Biochemist: Which surface does the binder cover on this target, a YkuS family protein from Bacillota?

Structural biologist: Mostly loops, together with a short strand. All the structures and outcomes here are computed, with no experimental check.

Biochemist: The target sequence is MNKRVIIEDSLRNHIKFLKQSGYHIHEVDSLKNTDQLDSFDYDAIVVANSDNIPMDATSFRPGAPIVEASDKTPEEVFNILRGRY

The starting binder, a nanobody numbered sequentially along its chain, is DVQLVESGGGLVQPGGSLRLSCAYSGSGISLSSADWYRQAPGKERELVAGIKHYESTGADSTNYADSVKGRFTISRDSAKNTVYLQMNSLKPEDTAVYYCNAHLRRGSVINDYWGQGTQVTVSS

Predicted starting complex, target first:
């Protein structure tokens, strides 16, 4: 089963950890240009905080969870993505 | 368990007003953003209005489709866990099923939810 995640590129340690954990990562420098995100098959979106989420939520894949990584270690985000707490 | 229920639709004459409500519930949830969509028979669903809460400032931003600007107002009341759409100066072309889409936060995770829809009929 492929795990595909869109993630803000500022989250360097989270990206490294998730790649090492078998995730397919699509890095974005911002969420400003989300039109091209529809061409990427993804299961979740990881952002630093919810303020970065565009007002027009139709730019994101419906049903994909958005995970806030602010104040979370890479392992904590990994566990959230896996449904572990 | 999360629930999201629209209400407030009905039959109204042109020029009338309605207020739609989108009530959300669930343990430990809060609103990150919400949108109202509408879909008329034989037409694609279209965005009507949106509201987003910004955690850093505590402020909200809103946006509207051009066809409803000046007539519709989106708002929310966090104490009541409800998003509103005030619809004034209603026209027959506003006839549609209206859907609420809410992005609700629980902890560090935000998920989107859809209501069942509420019928608005504007007829002379």
């Amino acid at each position: 089963m492929n795990k595909r995640v869109i993630i803000e590129d500022s989250l360097r340690n989270h990206i490294k950890f998730l790649k090492q954990s078998g995730y397919h990562i699509h890095e974005v420098d911002s969420l400003k240009n989300t039109d091209q995100l529809d061409s990427f098959d993804y299961d979740a979106i990881v952002v630093a905080n919810s303020d970065n989420i565009p007002m027009d939520a139709t730019s994101f894949r419906p049903g994909a969870p958005i995970v806030e990584a602010s104040d979370k270690t890479p392992e904590e985000v990994f566990n959230i993505l896996r449904g572990r707490y | 368990d999360v629930q999201l229920v629209e209400s407030g639709g009905g039959l109204v004459q042109p020029g009338g007003s309605l207020r739609l409500s989108c009530a959300y519930s669930g343990s430990g949830i809060s609103l990150s953003s919400a949108d109202w969509y509408r879909q008329a028979p034989g037409k694609e669903r279209e965005l009507v209005a949106g509201i987003k809460h910004y955690e850093s400032t505590g402020a909200d931003s809103t946006n509207y489709a051009d066809s409803v600007k000046g007539r519709f107002t989106i708002s929310r009341d966090s104490a009541k866990n409800t998003v509103y759409l005030q619809m004034n100066s209603l026209k027959p072309e506003d006839t549609a099923v209206y859907y609420c889409n809410a992005h609700l936060r629980r902890g560090s995770v935000i998920n989107d939810y859809w209501g069942q829809g509420t019928q608005v009929t504007v007829s002379s």

Does H103Y improve its binding?

Structural biologist: No, predicted binding is on a par. His103 in CDR3 only grazes target Ala57 and Ile66. The larger tyrosine rests against Ile66, but that brings no evident benefit, so the starting design remains our baseline.

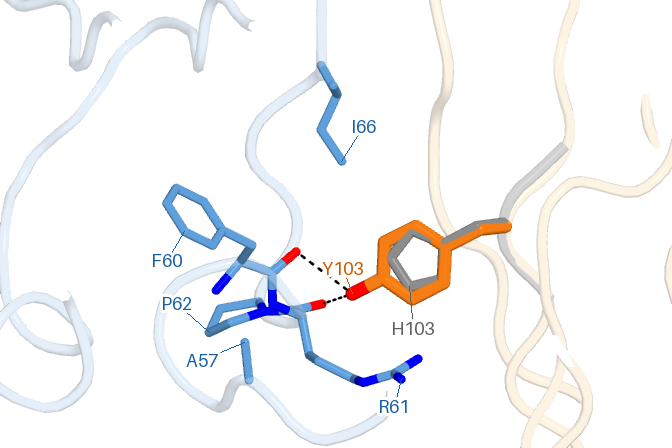
H103Y near target Ala57 and Ile66, with the old side chain gray, the new one orange and target residues blue. Throughout, dashed lines are the polar contacts of just the one model drawn; some don't hold up in repeat predictions, and the text doesn't count them.

Biochemist: Do R105G and I110P together help or harm?

Structural biologist: They harm predicted binding badly. In CDR3, Arg105 hydrogen-bonds to target Ser50 and forms a salt bridge with Glu68, while Ile110 pairs its backbone with target Ile66. The mutant has no reliable placement. Glycine removes the charge and proline lacks a backbone NH, so either could be responsible.

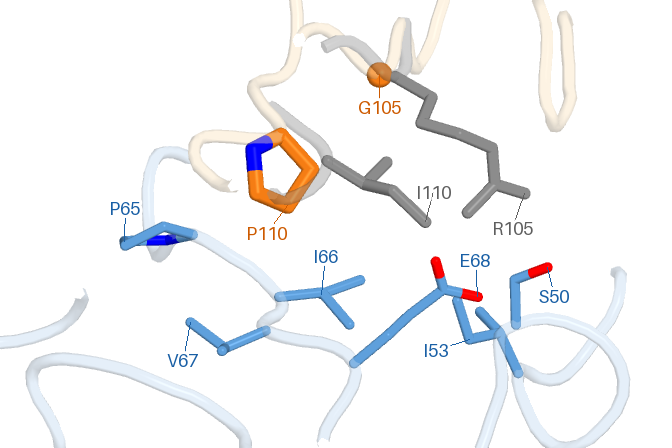
R105G and I110P laid onto the baseline pose, near target Ser50, Ile66 and Glu68.

Biochemist: Gain, loss or no change from Y54E?

Structural biologist: A large predicted loss. Tyr54 in CDR2 lies against target Asp51, and with glutamate no convincing complex emerges. Losing the ring's broad surface probably hurts, and an acid beside an acid may add repulsion.

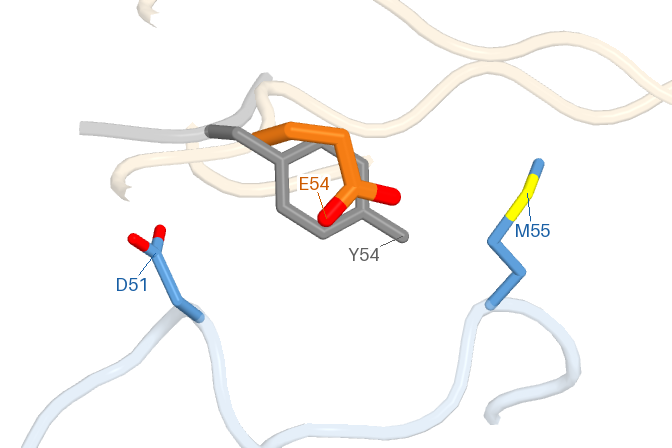
Y54E laid onto the baseline pose, near target Asp51 and Met55.

Biochemist: Does G50E with I110L undermine what the baseline does well?

Structural biologist: Yes, severely in the prediction, leaving the pose uncertain. Gly50 in CDR2 just brushes target Met55, where glutamate adds bulk and charge. Leucine could still make Ile110's backbone bond to target Ile66, but it branches differently. I can't separate the two effects.

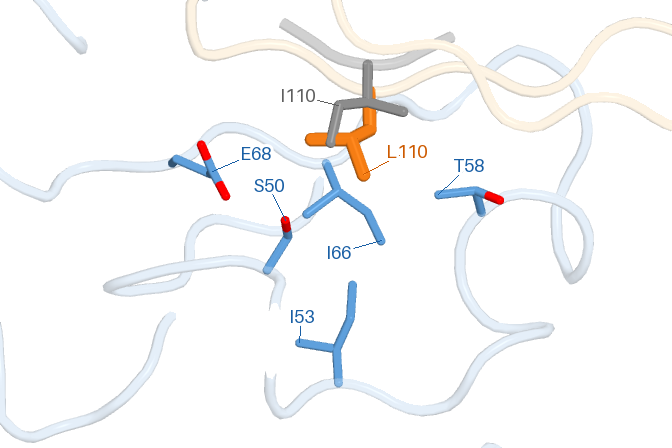
I110L near target Ile53, Ile66 and Glu68.

Biochemist: Does the mutant with Y54R and N111A retain less affinity?

Structural biologist: Yes, far less is predicted, and its position is unresolved. Arginine might complement target Asp51, but it gives up the tyrosine's packing there. Alanine also trims Asn111 in CDR3, which lightly touches target Pro65.

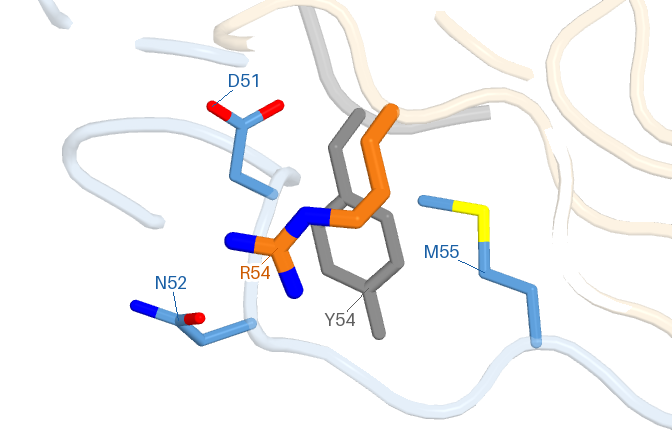
Y54R near target Asp51, Asn52 and Met55.

Biochemist: Is binding improved by I110E with N111S?

Structural biologist: No, predicted binding declines sharply, with no dependable pose. Glutamate puts a charge where Ile110 pairs with the target's hydrophobic Ile66, and serine shortens the residue beside target Pro65. Both could disturb this stretch of CDR3.

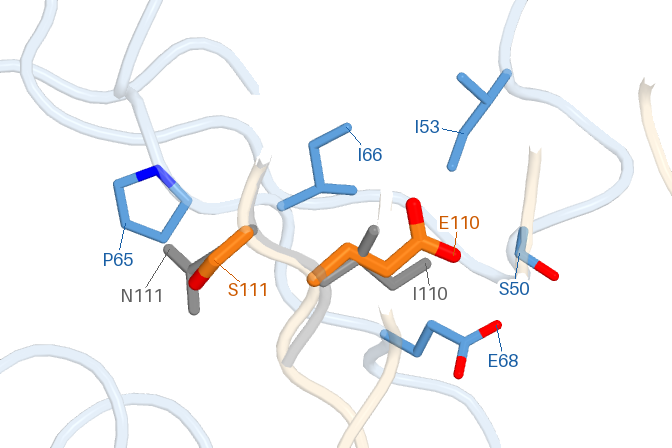
I110E and N111S laid onto the baseline pose, near target Pro65 and Ile66.

Biochemist: Tell me plainly whether K52Y helps or harms.

Structural biologist: It greatly harms modelled binding. Lys52 in CDR2 hydrogen-bonds to the backbone of target Ser50 and lies along Asp51 and Met55. The tyrosine mutant finds no clear seat, perhaps because a stiff ring can't imitate a flexible, positively charged arm.

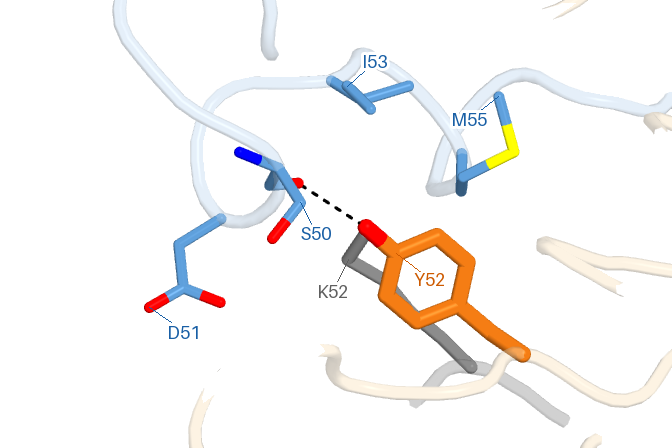
K52Y near target Ser50, Asp51 and Met55.

Biochemist: S32Y with D35Y: gain, loss or no change?

Structural biologist: No real change is predicted. Ser32 and Asp35 in CDR1 scarcely reach target Ser50 and Met55, respectively. Tyr32 packs against Ser50 and bonds to its backbone, while Tyr35 bonds to the Met55 backbone and leans on target Thr58. The binder's Lys52 also gains a bond to the target's Asp51 backbone. Added contacts needn't make a better design.

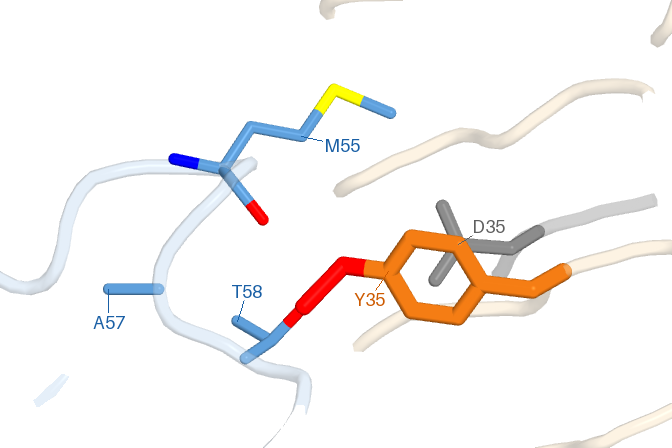
D35Y near target Met55, Ala57 and Thr58.

Biochemist: Does S108Y with I110L undermine the baseline?

Structural biologist: Yes, predicted binding falls steeply, and the pose becomes doubtful. Ser108 and Ile110 pair their backbones with target Glu68 and Ile66, like a neighbouring strand in a sheet. The new side chains may upset that alignment. Both leucine mutants fare badly, but each carries another mutation.

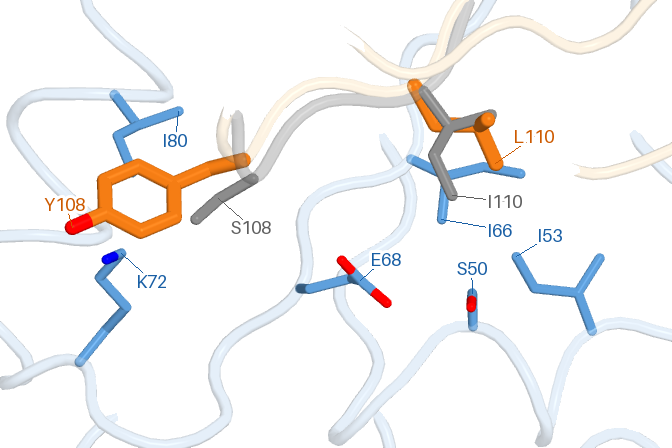
S108Y and I110L laid onto the baseline pose, near target Ile66, Glu68 and Lys72.

Biochemist: Does K52F retain less affinity than the baseline?

Structural biologist: Yes, much less is expected, with no trustworthy placement. Phenylalanine's side chain cannot replace the lysine's bond to the target's Ser50 backbone. Alongside K52Y, this suggests the site wants a long, positive hydrogen-bond donor.

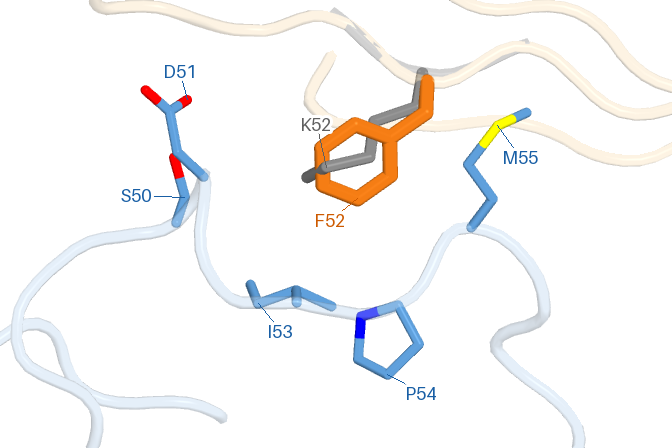
K52F laid onto the baseline pose, near target Ser50, Asp51 and Met55.

Biochemist: Do I51V and D112E together improve binding?

Structural biologist: No, the prediction is about level. At position 51 in CDR2, valine skims target Met55 just as isoleucine does. In CDR3, Asp112 bonds to the backbone of target Gly63, whereas the longer glutamate rests on Pro62. That exchange seems tolerable.

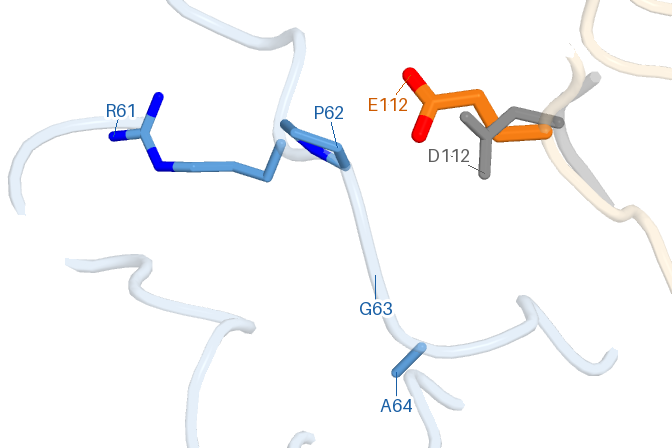
D112E near target Pro62 and Gly63.

Biochemist: Does Y54R alone help or harm?

Structural biologist: It harms predicted binding heavily. Arginine trades the ring's packing on target Asp51 for a bond to its backbone. The binder's Asp35 and Tyr37 pick up target Asp56 and Ala57, respectively, while its Asn63 loses Met55. Since both charges do poorly at position 54, the ring is probably what matters.

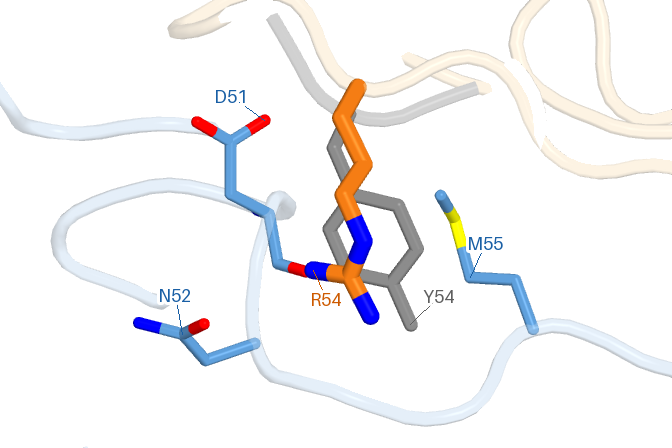
Y54R near target Asp51, Asn52 and Met55.

Biochemist: Gain, loss or no change from I51L?

Structural biologist: Essentially no change in the prediction. Leucine, like isoleucine, hardly meets target Met55, so this position seems to accept similar hydrophobic residues.

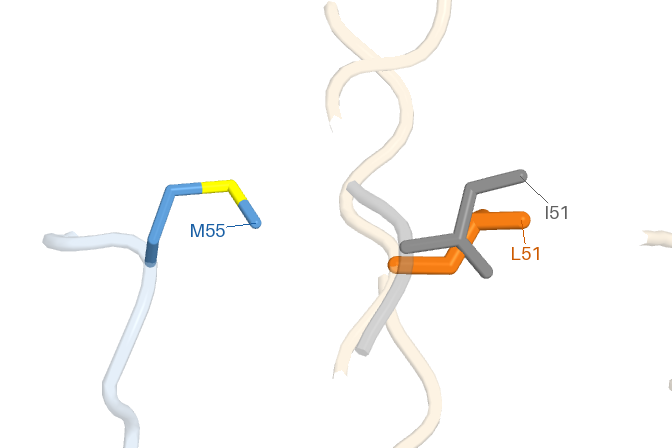
I51L near target Met55.

Biochemist: Does N111S by itself undermine the baseline?

Structural biologist: Yes, predicted binding is plainly worse. Asparagine and serine both make only glancing contact with target Pro65, so the contacts don't explain it.

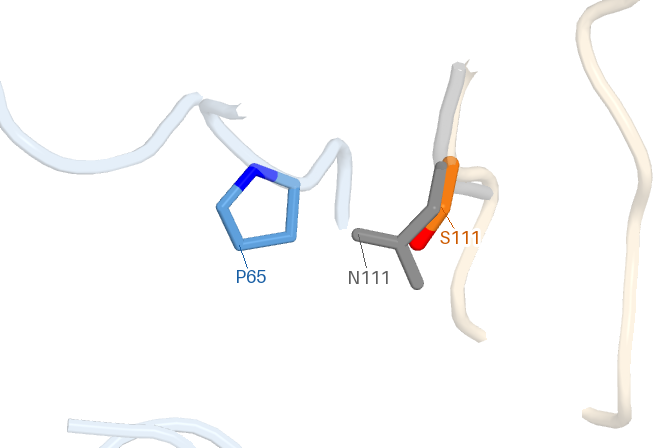
N111S near target Pro65.

Biochemist: Does the mutant with S32L and S56R retain less affinity?

Structural biologist: No, it is predicted to hold more, and it becomes the baseline. Ser32 hardly reaches target Ser50, whereas Leu32 settles against the hydrophobic Met55. In CDR2, Arg56 keeps the serine's backbone bond to target Asp51, swaps the side-chain bond for packing, and forms a salt bridge with Glu68.

The pose also shifts. The binder's Ser33 and Lys52 gain bonds to the backbones of target Met55 and Asp51, respectively, and its Tyr37 meets Ala57, while its Lys52 and Asn63 come off Met55. Both mutations look chemically suitable, but neither can take sole credit.

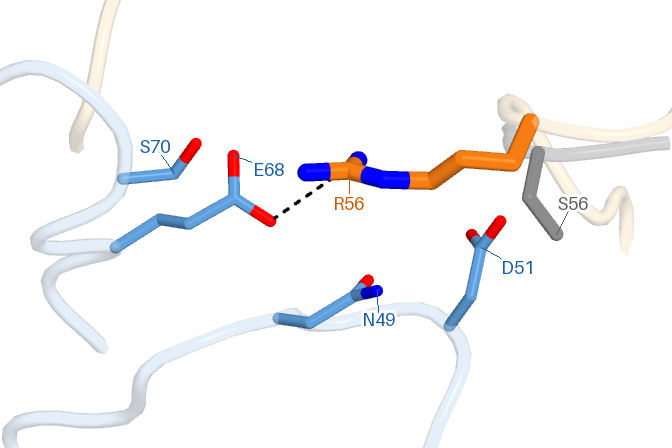
S56R near target Asn49, Asp51 and Glu68.

Biochemist: Does K52R improve on that baseline?

Structural biologist: Yes, predicted binding improves, so it is carried forward. Here Lys52 bonds to the backbones of target Ser50, Asp51 and Ile53. Arginine keeps the Ser50 and Ile53 bonds and moves its packing from Asp51 to Met55. The binder's Arg56 gains a salt bridge with Asp51, and its His103 leaves target Asp56. Unlike the aromatics, arginine remains a long, positive donor, which probably suits these backbone oxygens.

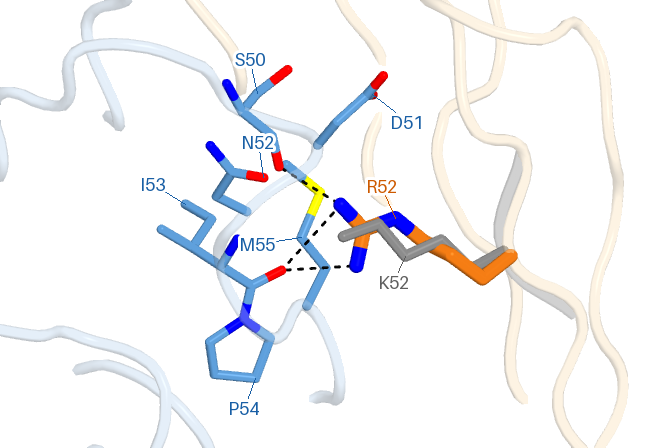
K52R near target Ser50, Asp51, Ile53 and Met55.

Biochemist: Does D35G help or harm?

Structural biologist: It helps predicted binding and joins the baseline. Asp35 now lies against target Asp56, whereas glycine makes no lasting contact. Relief of repulsion or crowding is plausible. Tyrosine also removes the acid without a gain, but it is bulky and comes paired with S32Y on the starting design.

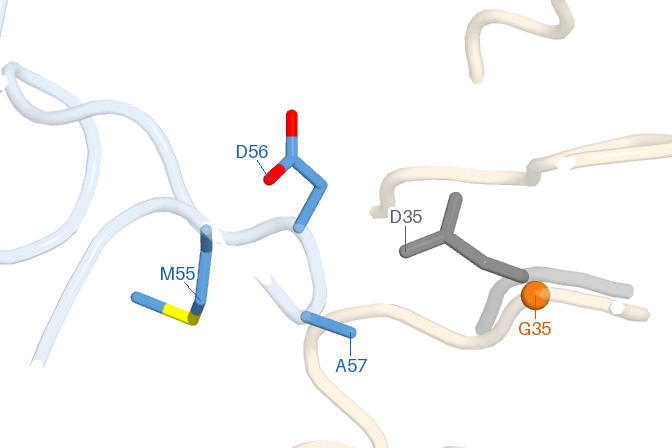
D35G near target Met55, Asp56 and Ala57.

Biochemist: Gain, loss or no change from V109D?

Structural biologist: A large predicted loss, with no credible pose. Val109 lightly touches the target's nonpolar Pro65, Ile66 and Ile80, and sits between the CDR3 residues that pair with its strand. Aspartate probably suits neither those surroundings nor a strand's shape.

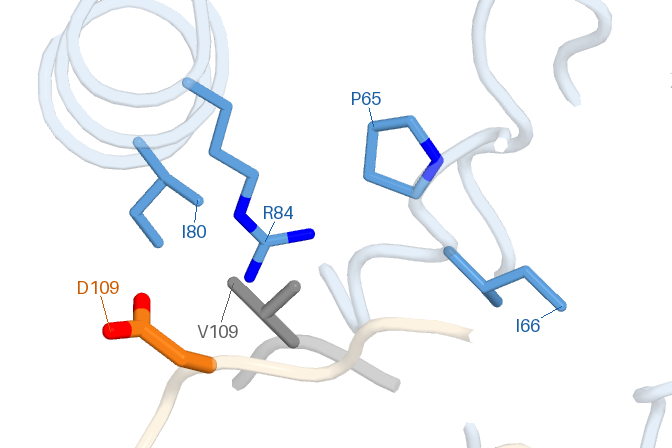
V109D near target Pro65, Ile66 and Ile80.

Biochemist: Does S33I undermine the baseline?

Structural biologist: Yes, predicted binding drops substantially. Ser33 in CDR1 touches target Met55 and bonds to its backbone. Isoleucine packs on target Ile53 and Met55 but loses that bond. The binder's Leu32 comes off Met55, and its Glu55 trades a backbone bond with target Asp51 for a bond to Ser50. New contacts from the binder's Arg52 and Asn63 apparently don't compensate.

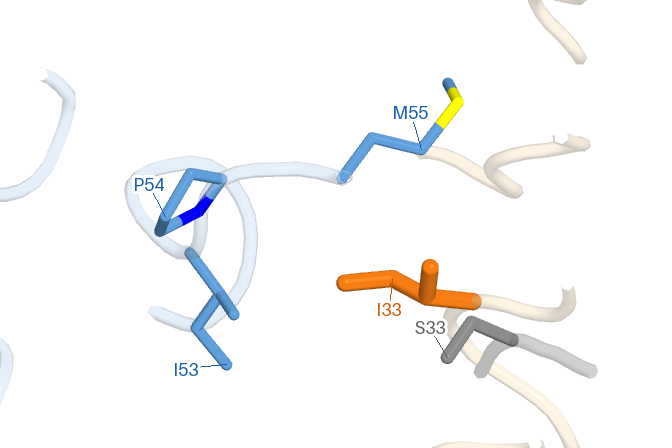
S33I near target Ile53, Pro54 and Met55.

Biochemist: Which design is best overall?

Structural biologist: The one carrying S32L, D35G, K52R and S56R. It is predicted to bind far better than the start, with a confidently modelled interface.

Its sequence is DVQLVESGGGLVQPGGSLRLSCAYSGSGISLLSAGWYRQAPGKERELVAGIRHYERTGADSTNYADSVKGRFTISRDSAKNTVYLQMNSLKPEDTAVYYCNAHLRRGSVINDYWGQGTQVTVSS

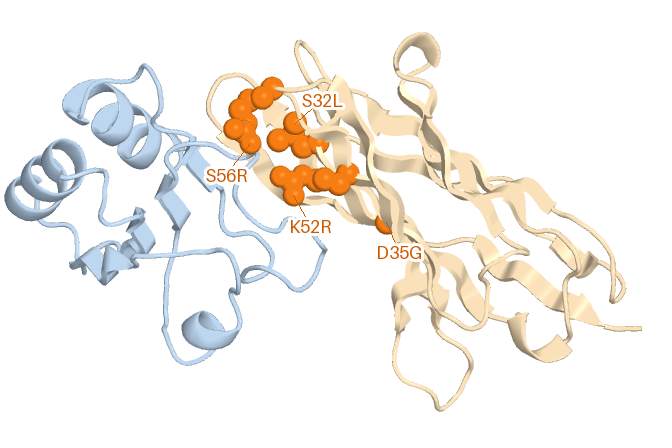
The final complex, with the target pale blue, the binder pale orange and side chains that differ from the start as orange spheres.

Biochemist: So what does this target want from a binder?

Structural biologist: The predictions favor a CDR3 that pairs with the target's strand, with Ser108 and Ile110 bonding to the backbones of Glu68 and Ile66. Keep the binder's hydrophobic Val109, its Asn111 against target Pro65, and its Arg105 reaching target Ser50 and Glu68. Positions 105, 108 and 110 are only varied in pairs, so their individual needs are less certain.

At the target's loop, they favor arginine at binder position 52 for the backbone of Ser50 and Ile53, and tyrosine at 54 against Asp51. Around target Met55, they favor a small, hydrogen-bonding Ser33, with Leu32 alongside. That leucine is supported only jointly with Arg56, whose salt bridge in the final model is with target Asp51. Glycine is preferred to aspartate at binder position 35, near target Asp56.

On the binder, avoid aromatics at 52, a charge in place of Tyr54, isoleucine at 33, aspartate at 109 and serine at 111.